Researcher: This site on the KTSC domain-containing protein from Deinococcus mixes aromatic and greasy side chains with charged ones, so a binder has to cover the former without stranding the latter. Our binder is a nanobody, and residues are numbered sequentially along each chain, not by an antibody scheme.

Target: MQRTPVTSSVIKSAGYDPRTRVLEIELHNASVYRYYDLDSEAYQQFLDAPSKGTHLNQMIKPNYIYNEVTSDIEDEENHSLM

Starting nanobody: QVQLVESGGGLVQAGGSLRLSCAASGRKSYAIQSGWFRQAPGKEREIVGAIEAGTERTYYADSVRGRVTISRDYAQNTVYLQMNSLKPEDTAVYYCAAARRIIRNWNNAEGEYDYWGQGTQVTVSS

Structure prediction before any mutation:
Amino acid sequence: MQRTPVTSSVIKSAGYDPRTRVLEIELHNASVYRYYDLDSEAYQQFLDAPSKGTHLNQMIKPNYIYNEVTSDIEDEENHSLM
Amino acid sequence: QVQLVESGGGLVQAGGSLRLSCAASGRKSYAIQSGWFRQAPGKEREIVGAIEAGTERTYYADSVRGRVTISRDYAQNTVYLQMNSLKPEDTAVYYCAAARRIIRNWNNAEGEYDYWGQGTQVTVSS
Repeated sequence: MQRTPVTSSVIKSAGYDPRTRVLEIELHNASVYRYYDLDSEAYQQFLDAPSKGTHLNQMIKPNYIYNEVTSDIEDEENHSLM
Repeated sequence: QVQLVESGGGLVQAGGSLRLSCAASGRKSYAIQSGWFRQAPGKEREIVGAIEAGTERTYYADSVRGRVTISRDYAQNTVYLQMNSLKPEDTAVYYCAAARRIIRNWNNAEGEYDYWGQGTQVTVSS
């Protein structure tokens, strides 16, 4: 997923895919998180937030399932079969 | 409460094709990982394959590899299992399953899925 830099003390970049409804957040500490089942309106509210870090913690994390993205999630056996 | 409903099962001749659907409904029914399983009479339920949300990485069991494809329609909240070149050995009840997390060990993954459908019968005649 392509991510675009944002202005935030916590968040380095964000990307959103409206087809899969997945938001991907890269933090300045290099951690990456995926938040699932966000519609485009929820993403637009995040983009428009005065503090994207506060919006993430108060409006997104409590309302959407999420996981941290790690390199161990990418199984090469599954990739070779795609 | 998440509900999964399989459809598309039936009787098909060997060499034929079927597409199974798994429609999800209910509050917070978005699956991070979806799987298809099957159980033949007198046998243990076994994984057929799985798909991750977002990345759409897939896994297929060796017994079906090259003959099945899993896909997902996010707008319809539906997961599909396309089965081609069907054999009598594919006769089973097929179940879809959903997890709210990524499952790394595909082989013993049955216990990792949170929600299950009721199943749909597939019968492949000679």

Modeller: Every structure and every change in binding here is computed, and none is confirmed by measurement.

Researcher: The first candidate changes binder glycine 54 to alanine in CDR2, where the glycine grazes target Thr20 and Val22. Does that help or harm binding?

Modeller: It is predicted to help. Ala54 rests against target Val22 and Arg34, so its methyl group may fill a small gap. The pose also shifts, bringing binder Lys28 onto target Ile65 and taking binder Ala53 off target Tyr36. This becomes the best design so far.

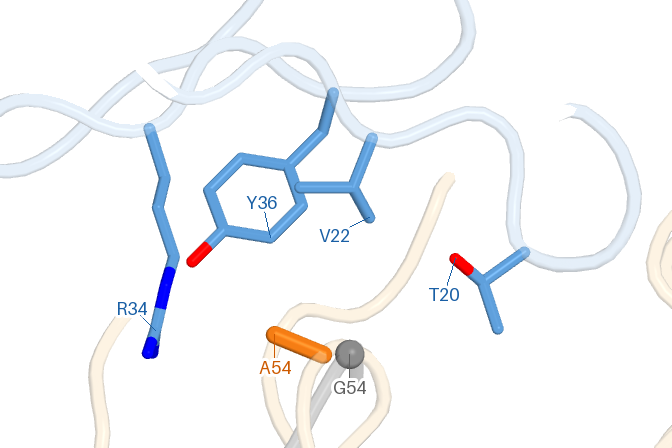
Glycine 54 to alanine near target Thr20, Val22, Arg34 and Tyr36, with the old side chain gray, the new one orange and target residues blue. Throughout, dashed lines are the polar contacts of just the one model drawn; a bond that most other predictions lack is treated as absent in the text.

Researcher: Binder Tyr59, in CDR2, has no steady target contact. Does tyrosine 59 to tryptophan loosen the hold?

Modeller: No, the predicted hold is about the same. The larger ring finds no partner either, and Tyr59 stays.

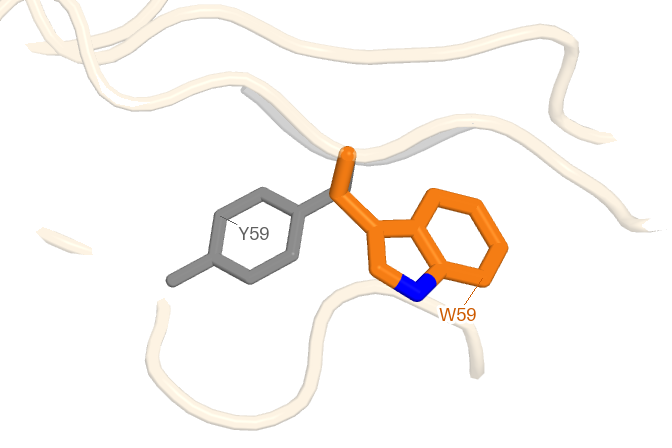
Tyrosine 59 to tryptophan, with the old binder laid onto the new pose and no target residue close enough to draw.

Researcher: Binder Arg57, in CDR2, forms a salt bridge with target Glu77, while Gly111, in CDR3, makes no lasting contact. Would arginine 57 to lysine with glycine 111 to serine help or hurt?

Modeller: Neither, by the prediction. Neither new residue engages the target, which suggests the bridge is dispensable. Both swaps are set aside.

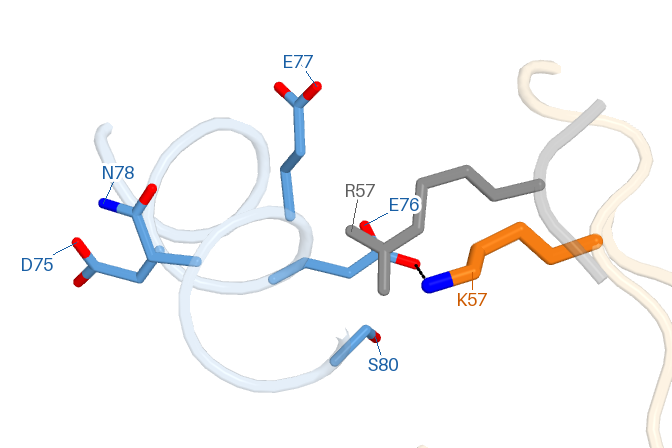
Arginine 57 to lysine near target Asp75, Glu76, Glu77 and Asn78.

Researcher: Binder Ala53, in CDR2, just brushes target Thr20. What does alanine 53 to serine do to affinity?

Modeller: It reduces the predicted affinity. Ser53 only skims target Thr20 and Tyr36, so its hydroxyl may lose water without gaining a hydrogen bond. Alanine stays.

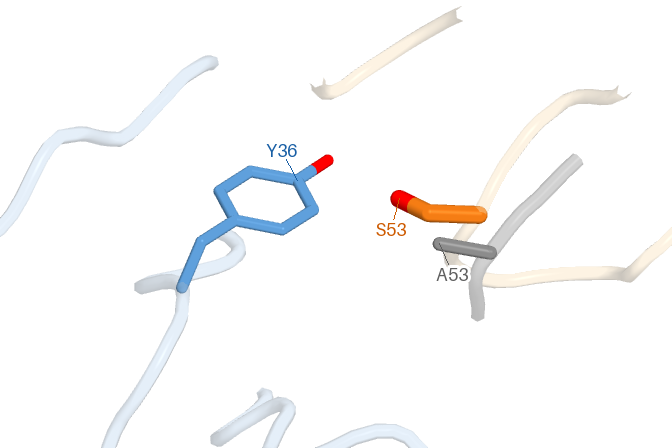
Alanine 53 to serine beside target Tyr36.

Researcher: Binder Tyr30, in CDR1, hydrogen-bonds to the backbone of target Thr20 and lies against Tyr36 and Asp37. Does tyrosine 30 to asparagine give a stronger binder than the best design so far?

Modeller: No, it is predicted to be far weaker. Asn30 keeps only Asp37, probably being too short to span the site. The pose shifts, and binder Glu52 loses its salt bridge to target Arg34. New hydrogen bonds from binder Arg27 and Lys28 to target Asn63 and the Pro62 backbone do not compensate, so the swap is dropped.

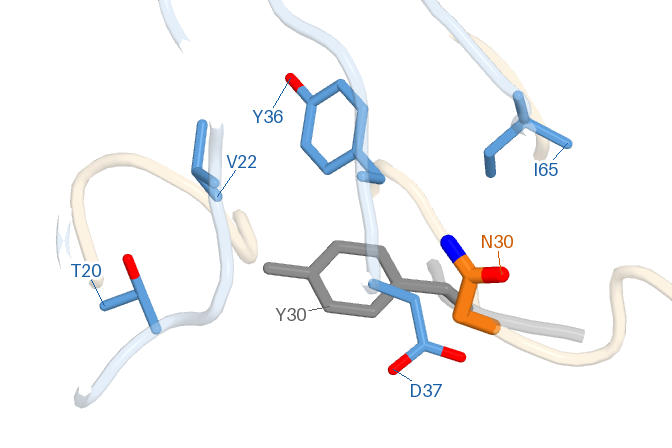
Tyrosine 30 to asparagine near target Thr20, Tyr36 and Asp37.

Researcher: Binder Ile32, also in CDR1, sits against target Tyr36, Ile65 and Asn67. Does isoleucine 32 to threonine help or harm?

Modeller: It harms predicted binding greatly, and no reliable pose emerges, so I cannot describe new contacts. A smaller, more polar side chain plausibly covers this largely hydrophobic patch poorly. Isoleucine stays.

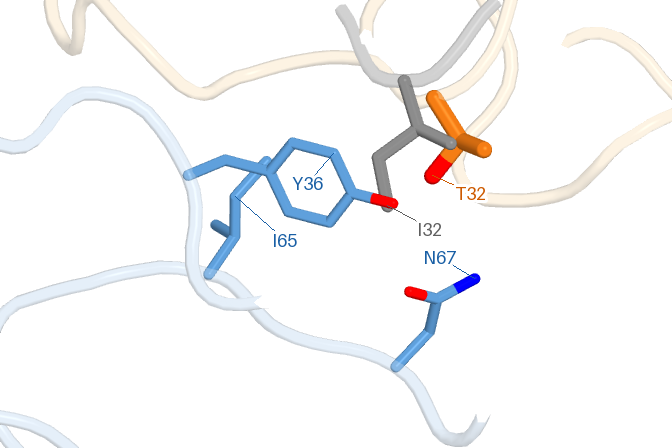
Isoleucine 32 to threonine, laid onto the earlier design's pose, near target Tyr36, Ile65 and Asn67.

Researcher: Binder Arg57 pairs with target Glu77, and Arg104, in CDR3, hydrogen-bonds to target Thr70. Does arginine 57 to glutamate with arginine 104 to threonine weaken the grip?

Modeller: No, the modelled grip is essentially unchanged, although both contacts vanish. They may be exposed interactions that water readily replaces. Neither swap is carried forward.

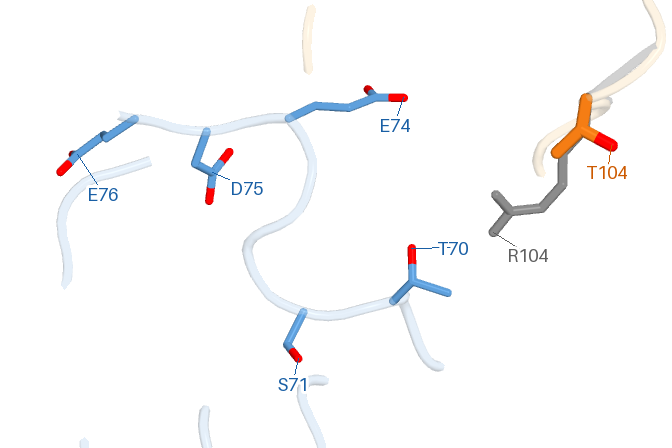
Arginine 104 to threonine near target Thr70, Glu74 and Asp75.

Researcher: Back at binder Tyr30, with its contacts to target Thr20, Tyr36 and Asp37, would tyrosine 30 to leucine help or hurt?

Modeller: The prediction is that it hurts badly. Leu30 has no stable contact, and in the shifted pose binder Ala53 and Ala54 meet target Tyr36, while binder Arg104 meets target Ile73. Greasiness alone apparently cannot replace a ring tipped with a hydroxyl, so tyrosine stays.

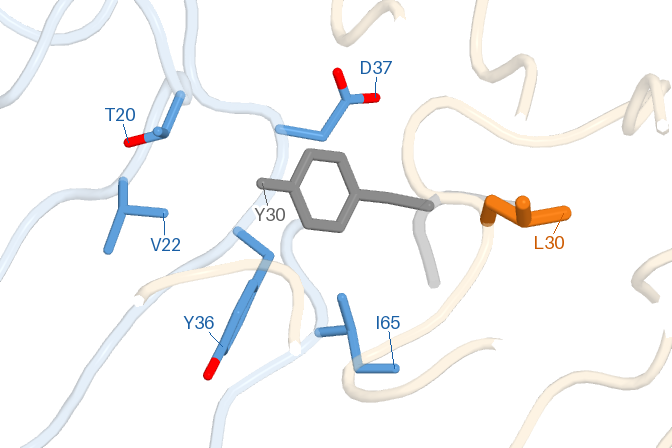
Tyrosine 30 to leucine near target Thr20, Tyr36 and Asp37.

Researcher: What does isoleucine 32 to proline do to affinity, given that the binder's isoleucine touches target Tyr36, Ile65 and Asn67?

Modeller: Computed affinity falls sharply. Pro32 still meets Tyr36 and Ile65, but loses Asn67 as the pose moves. Its short ring may fill the space less well and constrain the loop's backbone. It is not kept.

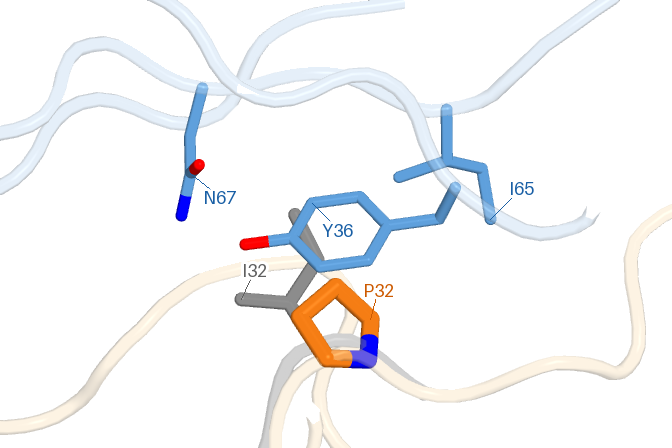
Isoleucine 32 to proline near target Tyr36, Ile65 and Asn67.

Researcher: Binder Ile102, in CDR3, lightly touches target Arg34 and Asn67. Does isoleucine 102 to leucine bind more strongly?

Modeller: No, more weakly, as modelled. Leu102 makes only glancing contact with target Asn67, Glu74 and His79. Shape may matter, since the two residues are the same size, but these faint contacts do not settle it. Ile102 remains.

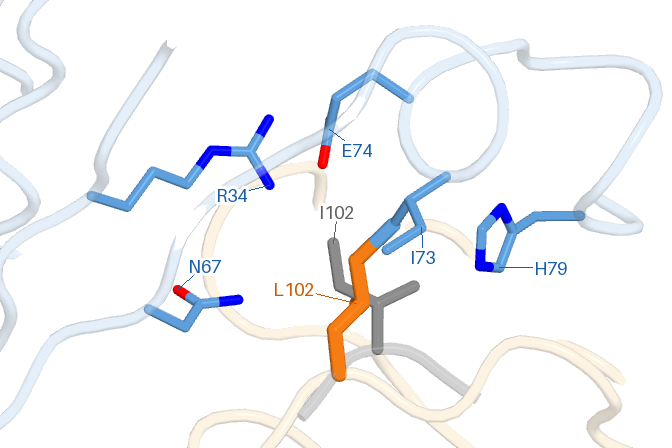
Isoleucine 102 to leucine near target Arg34, Asn67, Glu74 and His79.

Researcher: Binder Glu56, in CDR2, forms a salt bridge with target Arg19 and leans on Thr20. Does glutamate 56 to isoleucine help or harm?

Modeller: Neither, in the prediction. The pose adjusts and Ile56 lies against both residues, so nonpolar contact may make up for the lost charge pair. Glutamate stays.

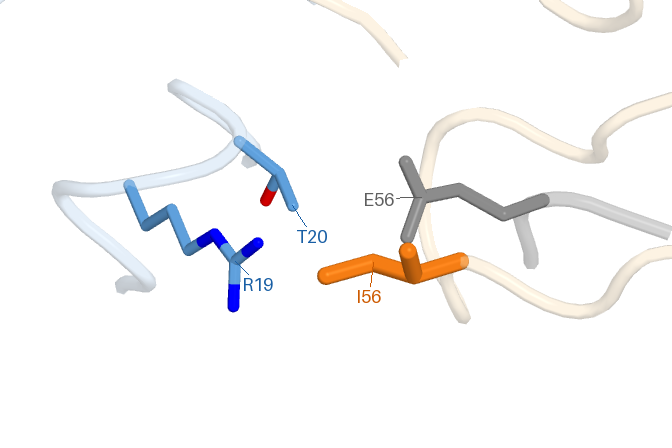
Glutamate 56 to isoleucine beside target Arg19 and Thr20.

Researcher: Does arginine 57 to leucine, at the binder's salt bridge with target Glu77, reduce the hold?

Modeller: No, the computed hold is much the same. Leu57 settles against target His79 instead, another sign that this position is permissive. The best design so far is unchanged.

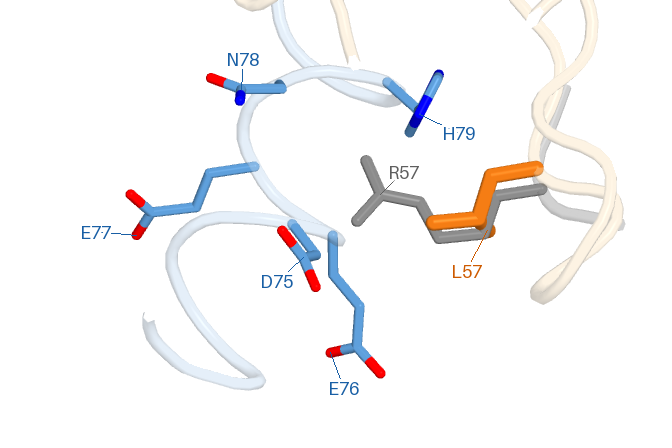
Arginine 57 to leucine near target Glu77, Asn78 and His79.

Researcher: Binder Lys28, in CDR1, rests on target Ile65, and Thr55, in CDR2, grazes target Arg34. Would lysine 28 to proline with threonine 55 to aspartate help or hurt?

Modeller: They are predicted to hurt severely. Neither new residue holds a contact, and binder Tyr30 loses all its partners. The shifted pose puts binder Ser29 on target Asp37, and binder Ala53 and Ala54 on target Tyr36. Dislodging Tyr30 may explain the loss, but I cannot tell which swap causes it. Both are dropped.

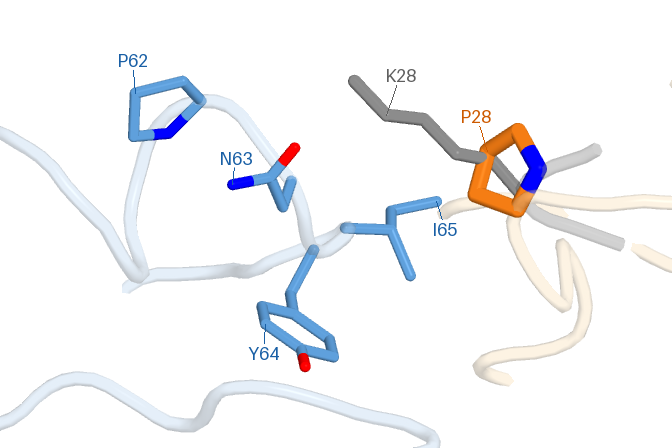
Lysine 28 to proline near target Pro62, Asn63, Tyr64 and Ile65.

Researcher: What about isoleucine 32 to methionine, where the binder meets target Tyr36, Ile65 and Asn67? How does affinity respond?

Modeller: Predicted affinity drops steeply, and the pose is too uncertain to read. Methionine is hydrophobic but flexible and unbranched. Together with threonine and proline, it suggests that both isoleucine's shape and its greasiness matter. Ile32 stays.

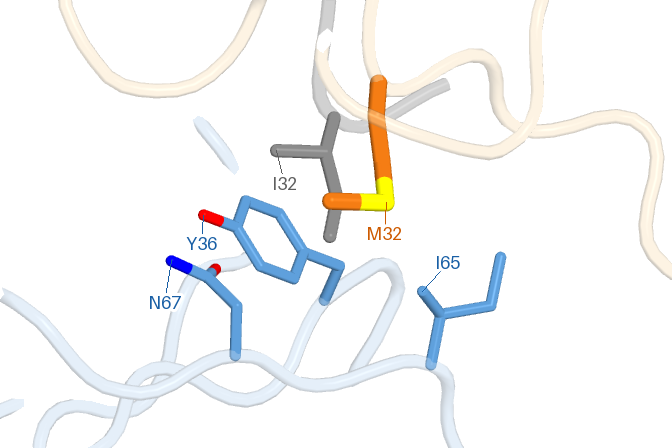
Isoleucine 32 to methionine near target Tyr36, Ile65 and Asn67.

Researcher: Neither binder Gln33, in CDR1, nor Glu110, in CDR3, steadily touches the target. Is the candidate with glutamine 33 to phenylalanine and glutamate 110 to alanine a stronger binder?

Modeller: Yes, it is predicted to be stronger, though neither new residue makes a steady contact. The pose shifts so that binder Ile102 sits against target Asn67 and binder Lys28 leaves target Ile65. The effect may be indirect, through loop shape, and neither swap can be credited alone. Both join the best design so far.

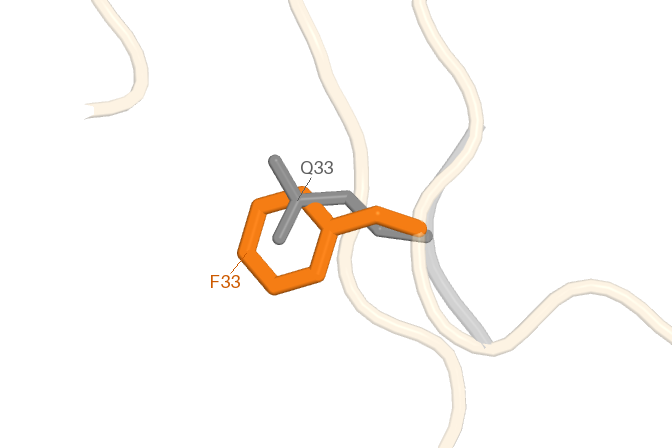
Glutamine 33 to phenylalanine, with the old binder laid onto the new pose and no target residue close enough to draw.

Researcher: With binder Ile102 now against target Asn67, does isoleucine 102 to tyrosine help or harm?

Modeller: It helps, according to the prediction. The pose shifts and Tyr102 keeps the same partner. A flat ring may cover the asparagine's amide better than isoleucine or leucine can, though the contacts alone do not explain the gain. The swap is carried forward.

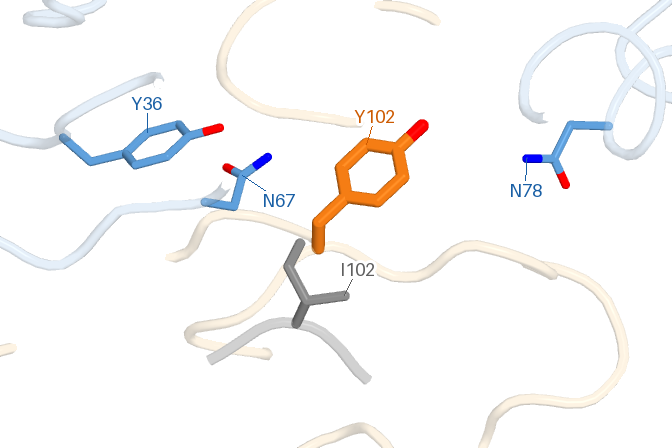
Isoleucine 102 to tyrosine near target Tyr36, Asn67 and Asn78.

Researcher: Binder Ala54 rests on target Val22 and Arg34, and binder Glu56 pairs with target Arg19. Does alanine 54 to glycine with glutamate 56 to aspartate loosen the hold?

Modeller: No, the predicted hold is about equal. In a shifted pose, Asp56 keeps the salt bridge, while Gly54 merely brushes target Arg19, Thr20 and Val22. Alanine's earlier advantage may therefore depend on its surroundings, or aspartate may offset its loss. Neither swap is kept.

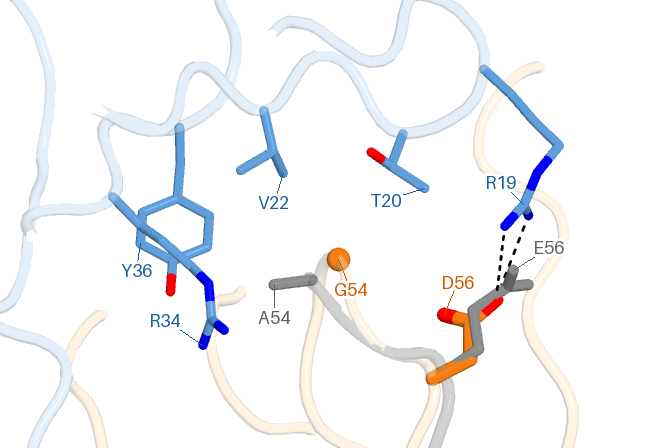
Alanine 54 to glycine and glutamate 56 to aspartate near target Arg19, Thr20, Val22 and Arg34.

Researcher: Binder Tyr30 still bonds to the backbone of target Thr20 and lies on Tyr36 and Asp37. Would tyrosine 30 to tryptophan help or hurt?

Modeller: It is expected to hurt greatly. The pose moves, and Trp30 touches target Arg21 and Asp37, losing both Tyr36 and the hydrogen bond. Like asparagine and leucine, it seems unable to match tyrosine's combination of ring and well-placed hydroxyl. Tyrosine stays.

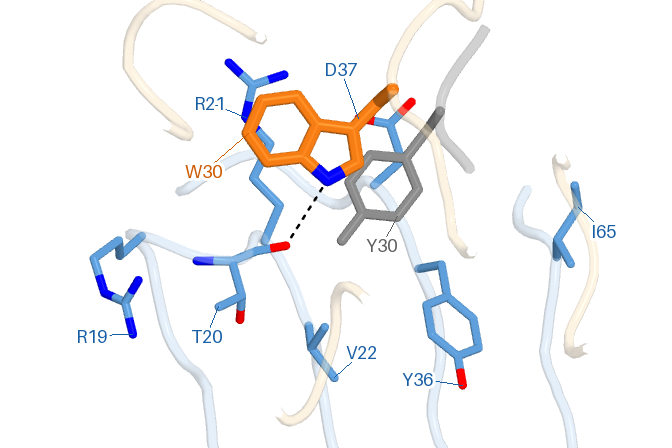
Tyrosine 30 to tryptophan near target Thr20, Arg21, Tyr36 and Asp37.

Researcher: Which design is best overall?

Modeller: The one carrying glycine 54 to alanine, glutamine 33 to phenylalanine, glutamate 110 to alanine and isoleucine 102 to tyrosine. It is predicted to bind far better than the start, with a confidently modelled interface.

Final nanobody: QVQLVESGGGLVQAGGSLRLSCAASGRKSYAIFSGWFRQAPGKEREIVGAIEAATERTYYADSVRGRVTISRDYAQNTVYLQMNSLKPEDTAVYYCAAARRYIRNWNNAAGEYDYWGQGTQVTVSS

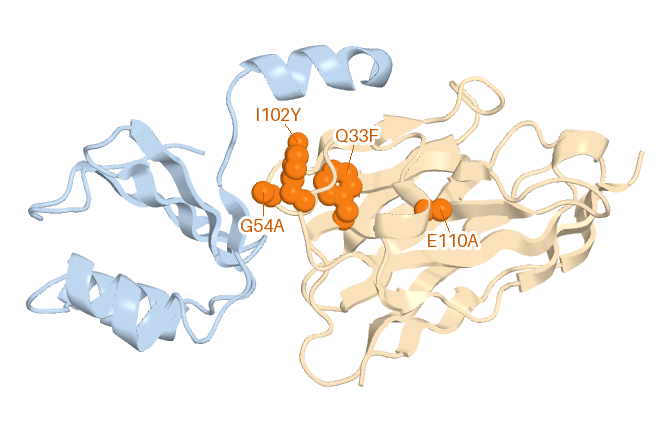
The final complex, with the target pale blue, the binder pale orange and side chains that differ from the start as orange spheres.

Researcher: So what does this target want from a binder?

Modeller: Above all, the predictions favor binder Tyr30, reaching the target's Thr20 backbone while covering Tyr36 and Asp37, and a branched, hydrophobic Ile32 against target Tyr36 and Ile65. They also favor an aromatic Tyr102 on target Asn67, Phe33 and Ala110 as a pair, and, less firmly, a small Ala54 against target Val22 and Arg34.

Binder Glu52 pairs with target Arg34, framework Tyr74 rests on target Arg19 and Thr20, and binder Arg100 meets target Ile65, though no swap tests these. Binder position 56 accepts an acid or isoleucine beside target Arg19, and position 57 tolerates varied chemistry.

The predictions argue against replacing binder Tyr30 or Ile32, even with similar residues, and against serine at 53, leucine at 102, or proline at 28 combined with aspartate at 55.